# Side-chain changes in a minibinder against a PadR family regulator

The target was a PadR family transcriptional regulator from Chloroflexota.

Target sequence: MNTLAYILLGMLAREPLSGYDLVTLLKKHFGPFWAISHTQIYPALAQLVEAGFTTYQIIEQQAKRPDKKIYQITEAGQVALRAWVESSTSPAIIRDEFLLKAYSLWVADPKHMQAIFREQIALHQERLSMHEQELDAKRTKYLAMSQGNSESLAMAELIFKYTIGYEQNYISWCNDVLHYLEQHEEAHRGEEE

Starting binder sequence: LTPRERALIERIVDIIMKILGKDSPKQRASYRQYLEGMTEEELIQYLAMVIEEYRNGKGNYNF

Modelled complex:
Amino acid sequence: MNTLAYILLGMLAREPLSGYDLVTLLKKHFGPFWAISHTQIYPALAQLVEAGFTTYQIIEQQAKRPDKKIYQITEAGQVALRAWVESSTSPAIIRDEFLLKAYSLWVADPKHMQAIFREQIALHQERLSMHEQELDAKRTKYLAMSQGNSESLAMAELIFKYTIGYEQNYISWCNDVLHYLEQHEEAHRGEEE
Amino acid sequence: LTPRERALIERIVDIIMKILGKDSPKQRASYRQYLEGMTEEELIQYLAMVIEEYRNGKGNYNF
């Protein structure tokens, strides 16, 4: 089974969900970390059902509509999820083309690259703001709950803190490069002499 | 299913087949079955998602 199947299994371990709920919540909660293929969700669900890790109940809709499937985790699925969570994971490999471009920054026009880095800061500031808003919304919902799975919610909060820290660090790095480029703009003009 | 819902489902399935790079009646039927439980609003939202995925992945498809 692939990573997407285990992510879906983890979502179903928390509560029963429809296929559509899985799509929307997957994008909302994991989109920041994981490039999601929406076309692969159904094959992953089908694989989980075939493996006996999930089942579904059919909820009757209007008489002329097909019934809605609500998926739920099985005991075998909970065992498989736990084994996957406990398994070793190698550190992720960074696949950021912009970092690779920065390796050869010295070949580019410094003034042009300053504009590029300012654009990157603006993009990452927007992502940071979105993550902060989502974290605040989750805290509000948690405070409104009288009970719930506090461990699951706490882990979600810690993951959002990770993404916020990532964006902050990226912005800090971009500012360091901008500072470097601004100082070396005068050096480039001096070299013409 | 309404005629609009059927049209939405077929359009979604068409796009999914293009993303996967293969097209068979068995796969189409499987995806239809998955989508048929969704409301019109849900189908519109799902269509938007698969369109975005297709645009982001366009380039090396063998169509």

All structures and binding effects described here were computed rather than measured.

1. Together, p.Ile16Tyr, p.Glu42Asp and p.Tyr46Glu were predicted to disfavor binding. In the parent sequence, Ile16 lay against target Thr39, Glu42 met target Tyr20 and Lys68, and Tyr46 touched target Val23 while hydrogen-bonding to the His38 backbone. The mutant could not be placed reliably, so no single change could be blamed.

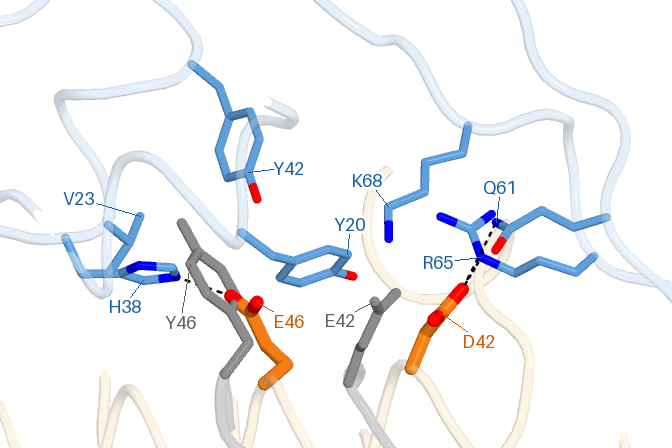
Binder changes p.Tyr46Glu and p.Glu42Asp, with old side chains gray, new ones orange, and target residues including Tyr20, Val23, His38 and Lys68 blue. The close-ups each come from a single predicted structure, whose polar contacts are dashed; the description keeps to bonds found in a majority of the models.

2. For p.Glu5Leu with p.Glu42Pro, the prediction was unfavorable. The glutamates had formed salt bridges with target Arg65 and Lys68, respectively. Proline may also have strained the binder's third helix, but there was no dependable complex to inspect.

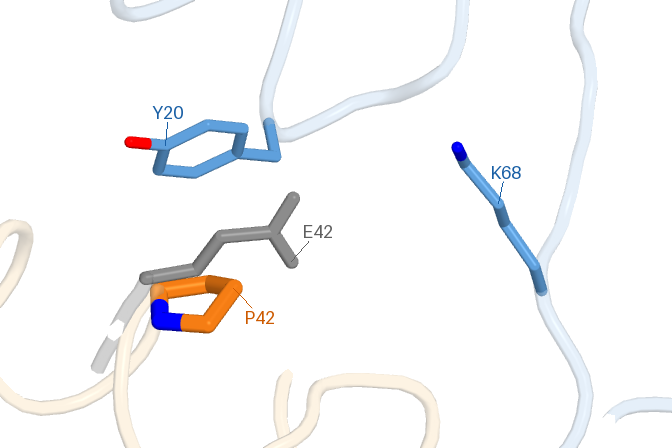
The p.Glu42Pro change beside target Tyr20 and Lys68.

3. The p.Ser30Asp, p.Met38Phe mutant was a keeper, predicted to bind better, and became the parent sequence. Asp30 leaned on target Tyr42 as serine had. Phe38, in the loop between the second and third helices, retained contact with target Tyr20 and a backbone hydrogen bond to Arg65, and also reached Gly19. A flat ring plausibly suited the surface left open by glycine. The gain came despite the loss of salt bridges to target Lys27 and Lys68.

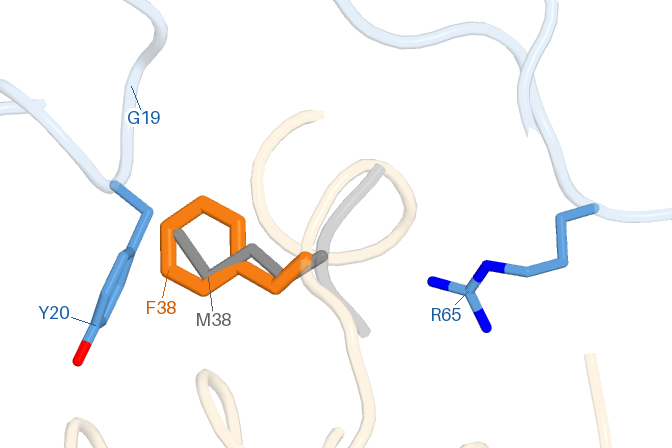
The p.Met38Phe change with target Gly19, Tyr20 and Arg65.

4. Introducing p.Phe38Met and p.Asn60Asp disfavored binding in the model. Methionine gave up target Gly19, and binder Val50 and Glu53 lost contacts with target Thr39. Since Asn60 had only grazed target Ala35, losing the ring seemed the likelier cause, although it was not tested alone.

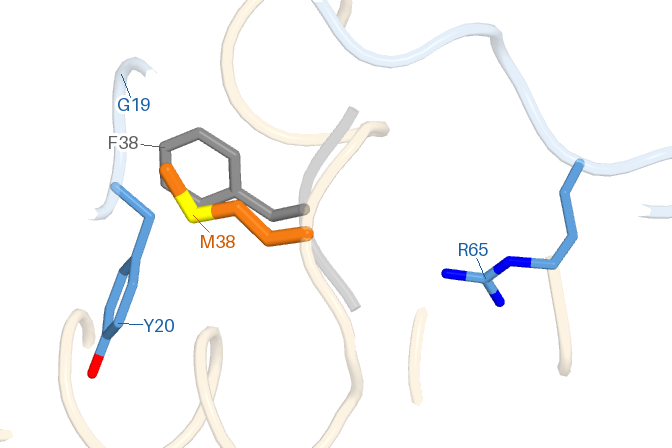
The p.Phe38Met change with target Gly19, Tyr20 and Arg65.

5. The computed effect of p.Glu53Tyr with p.Tyr61Phe was unfavorable. From the third helix, Glu53 had hydrogen-bonded to target Ser37 and Thr39 and to the backbone of His38 and Thr39, whereas binder Tyr61 had no lasting partner. No convincing binding mode emerged, probably because a bulky phenol could not reproduce the carboxylate's network.

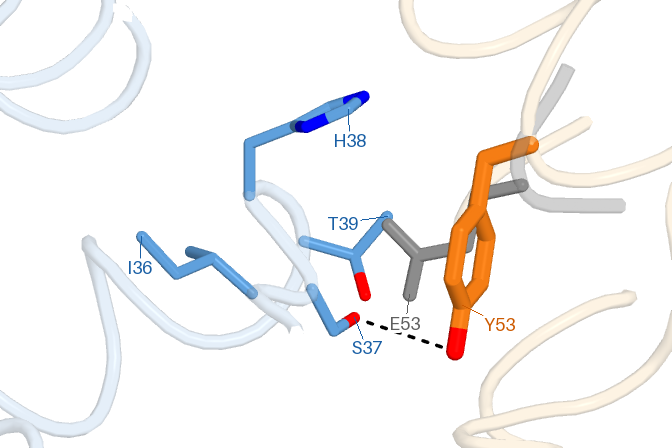
The p.Glu53Tyr change near target Ile36, Ser37, His38 and Thr39.

6. The p.Gly37Glu, p.Met49Leu mutant was carried forward, with better predicted binding. At the end of the second helix, Gly37 had merely brushed the target; glutamate rested against target Lys68 and hydrogen-bonded to the Lys69 backbone, a reasonable setting for an acid. Leu49 kept contact with target His38 and exchanged Val23 for Lys27. Binder Glu42 also recovered its salt bridge to target Lys68, while binder Tyr34 let go of target Gly19.

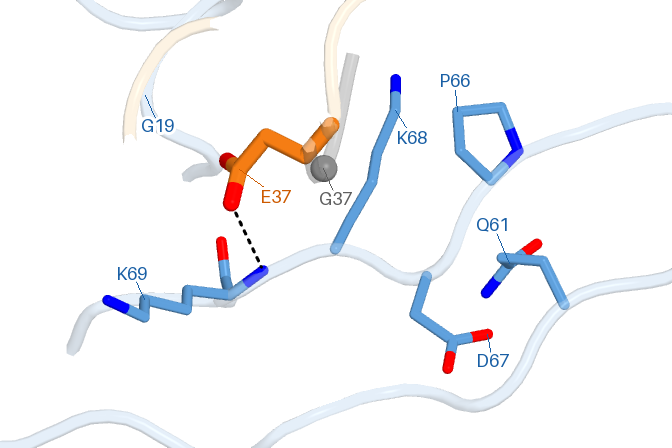
The p.Gly37Glu change among target residues including Gln61, Asp67, Lys68 and Lys69.

7. Combined, p.Tyr31Glu, p.Glu42Lys and p.Asn60Asp were predicted to disfavor binding strongly. Tyr31, on the second helix, had lain across target Tyr42 and Pro43 and hydrogen-bonded to the Thr39 backbone. Glutamate offered no comparable flat surface, and lysine at binder position 42 might have repelled target Lys68. Both explanations remained inferences, because the mutant's position on the target was uncertain.

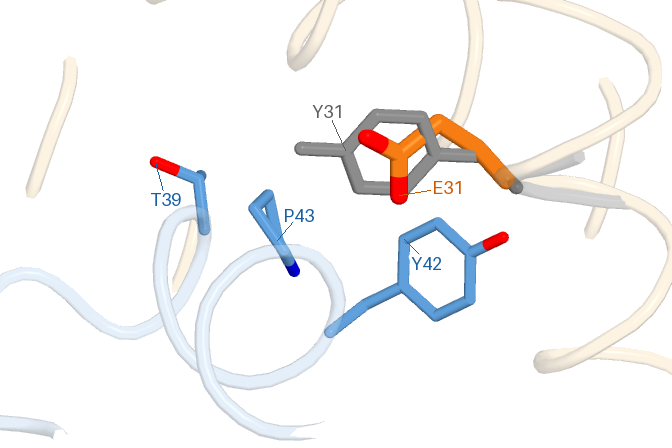
The p.Tyr31Glu mutant laid onto the parent sequence's pose, with target Thr39, Tyr42 and Pro43.

8. For p.Tyr46Thr with p.Phe63Met, the modelled result was unfavorable. The short threonine lost the hydrogen bond to the target His38 backbone and only skimmed Tyr20 and Val23. At the binder's C-terminus, Phe63 had touched target Phe33 and Tyr166, but methionine found no stable partner. Either missing ring could have accounted for the decline.

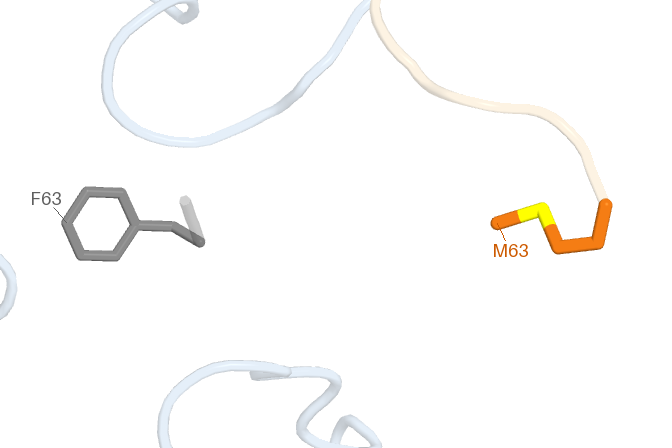
The p.Phe63Met change, with the old binder laid onto the new pose and no target residue close enough to draw.

9. The p.Asp30Phe, p.Leu49Met mutant brought no clear gain or loss in predicted binding, so the parent sequence stood. Phe30 extended beyond target Tyr42 to Pro43 and Ala46, while Met49 stayed on target His38 and traded Lys27 for Thr24. Binder Phe38 lost target Gly19, and binder Glu53 lost a hydrogen bond to target Thr39, perhaps offsetting the added surface.

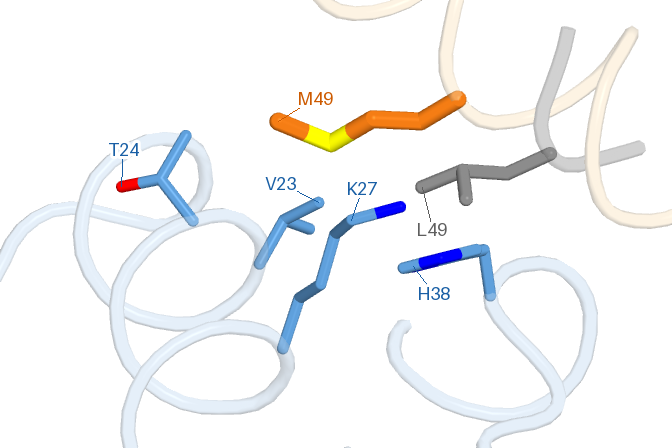
The p.Leu49Met change with target Val23, Thr24, Lys27 and His38.

10. Within the binding region, p.Phe38Trp and p.Gln45Asn were predicted to favor binding, and both were retained. Trp38 covered target Gly19 and Tyr20 as phenylalanine had, and its backbone regained a hydrogen bond to target Arg65 that had lapsed. Gln45 had scarcely reached target Tyr20, whereas the shorter Asn45 sat against it and formed a hydrogen bond. Better engagement around this tyrosine may have outweighed the renewed loss of the salt bridge to target Lys68.

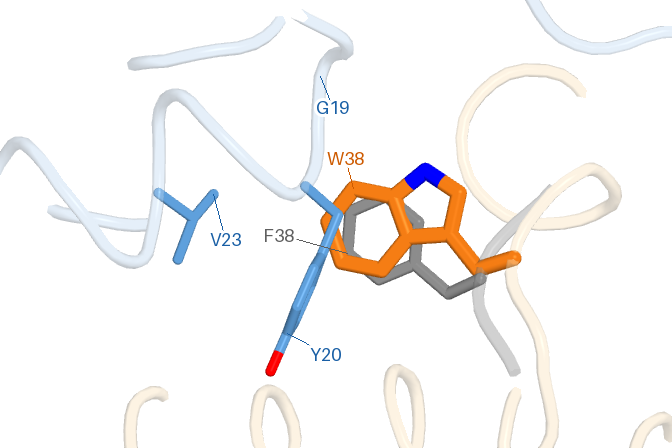
The p.Phe38Trp change beside target Gly19, Tyr20 and Val23.

11. The prediction for p.Glu5Tyr with p.Tyr31Ser was strongly unfavorable. Tyr5 still touched target Arg65 but could not form the salt bridge, and Ser31 lost the tyrosine's hold on target Thr39, Tyr42 and Pro43. The binder shifted, gaining some contacts but breaking the bond from its Tyr46 to the target His38 backbone. This suggested that Tyr31 helped set the binder's orientation.

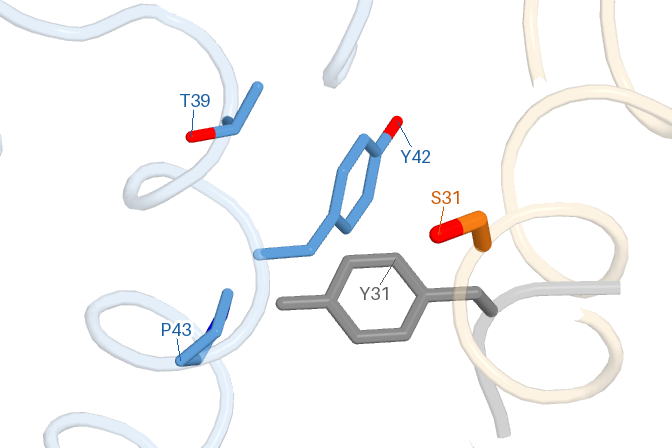
The p.Tyr31Ser change with target Thr39, Tyr42 and Pro43.

12. The p.Tyr34Leu, p.Glu42Val mutant was dropped, with far worse predicted binding. Binder Tyr34 had rested on target Tyr42, and binder Glu42 on target Tyr20. Leucine removed an aromatic face, and valine was both shorter than glutamate and less suited to a helix. Either could have mattered, but the modelled complex was too uncertain to tell.

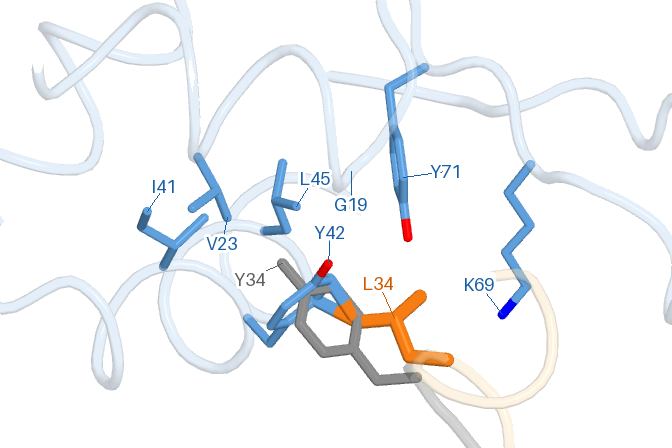
The p.Tyr34Leu change among target residues including Gly19, Val23, Ile41 and Tyr42.

13. In the binder's third helix, p.Leu49Gln and p.Glu53Pro strongly disfavored predicted binding. Gln49 lost target His38 and hardly met Lys27. Pro53 gave up the whole network with target Ser37, His38 and Thr39, and may have distorted the helix as well. Binder Tyr46 also lost its hydrogen bond to the target backbone.

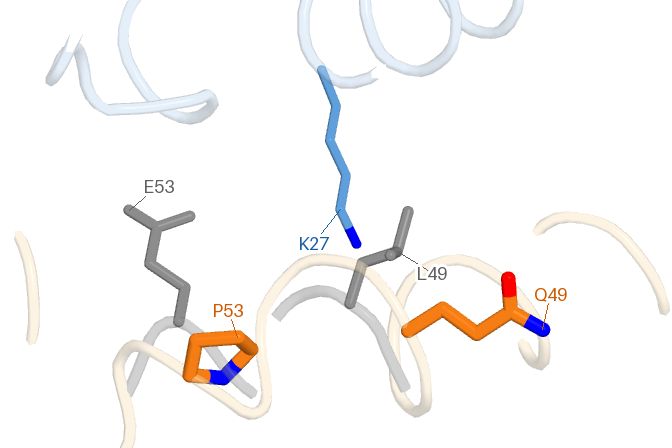
The p.Glu53Pro and p.Leu49Gln changes with target Lys27, the old binder laid onto the new pose.

14. For p.Leu1Gln, p.Tyr34Trp and p.Trp38Phe, the computed effect was favorable, and this mutant became the parent sequence. Where Tyr34 had contacted only target Tyr42, Trp34 also reached Gly19, Val23 and Ile41. Phe38 kept target Tyr20 but gave up Gly19 and the bond to Arg65, and binder residue 1 remained peripheral. The larger indole filling a mostly nonpolar patch was the likeliest explanation, though the changes were not separated.

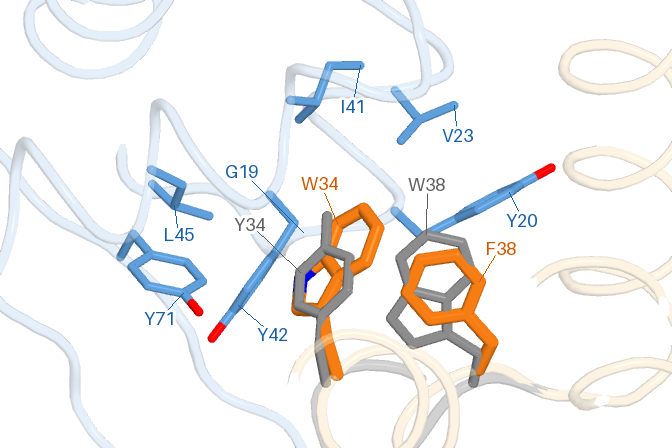
The p.Tyr34Trp and p.Trp38Phe changes with target residues including Gly19, Tyr20, Val23, Ile41 and Tyr42.

15. The p.Trp34Ile, p.Glu42Val mutant was dropped, being expected to bind far worse. No reliable placement was found. Isoleucine presumably could not span target Gly19, Val23, Ile41 and Tyr42 as the indole had. As in mutant 12, however, valine also replaced the glutamate beside target Tyr20, so the cost of losing the ring remained unresolved.

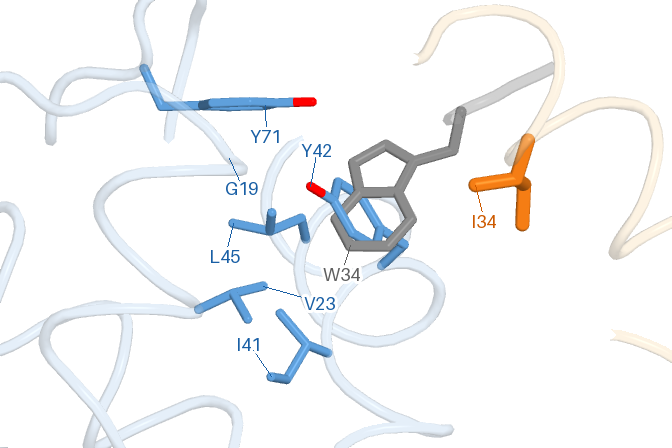
The p.Trp34Ile change among target residues including Gly19, Val23, Ile41 and Tyr42.

The best design overall was mutant 14, predicted to bind far better than the start and modelled with a confident interface. It carried p.Leu1Gln, p.Ser30Asp, p.Tyr34Trp, p.Gly37Glu, p.Met38Phe, p.Gln45Asn and p.Met49Leu.

Final binder sequence: QTPRERALIERIVDIIMKILGKDSPKQRADYRQWLEEFTEEELINYLALVIEEYRNGKGNYNF

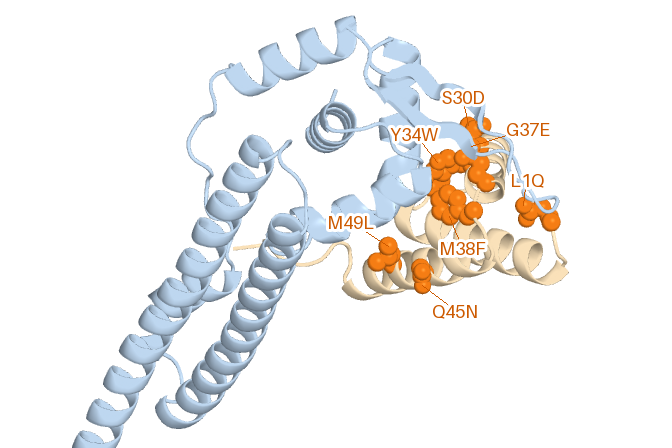
The whole final complex, with the target pale blue, the binder pale orange and side chains that differ from the start as orange spheres.

With the caveat that changes always came in groups, the predictions favored aromatic side chains on the binder's second helix and the following loop: Tyr31 against target Tyr42 and Pro43, Trp34 across target Gly19, Val23, Ile41 and Tyr42, and phenylalanine or tryptophan at 38 against target Tyr20. On the third helix, they favored keeping Tyr46 and Glu53 to hydrogen-bond with the target's Ser37 to Thr39 segment. Binder Glu37 near target Lys68 and Lys69, and binder Asn45 on target Tyr20, both arrived in improved mutants. Binder positions 30 and 49 looked more tolerant, accepting aspartate or phenylalanine and leucine or methionine, respectively.

The predictions argued against removing the rings at binder positions 31, 34, 38 and 46, replacing Glu53, or putting proline in the third helix. Binder Glu42 was also safest left alone, since every mutant that altered it fared worse, although its salt bridge to target Lys68 appeared dispensable.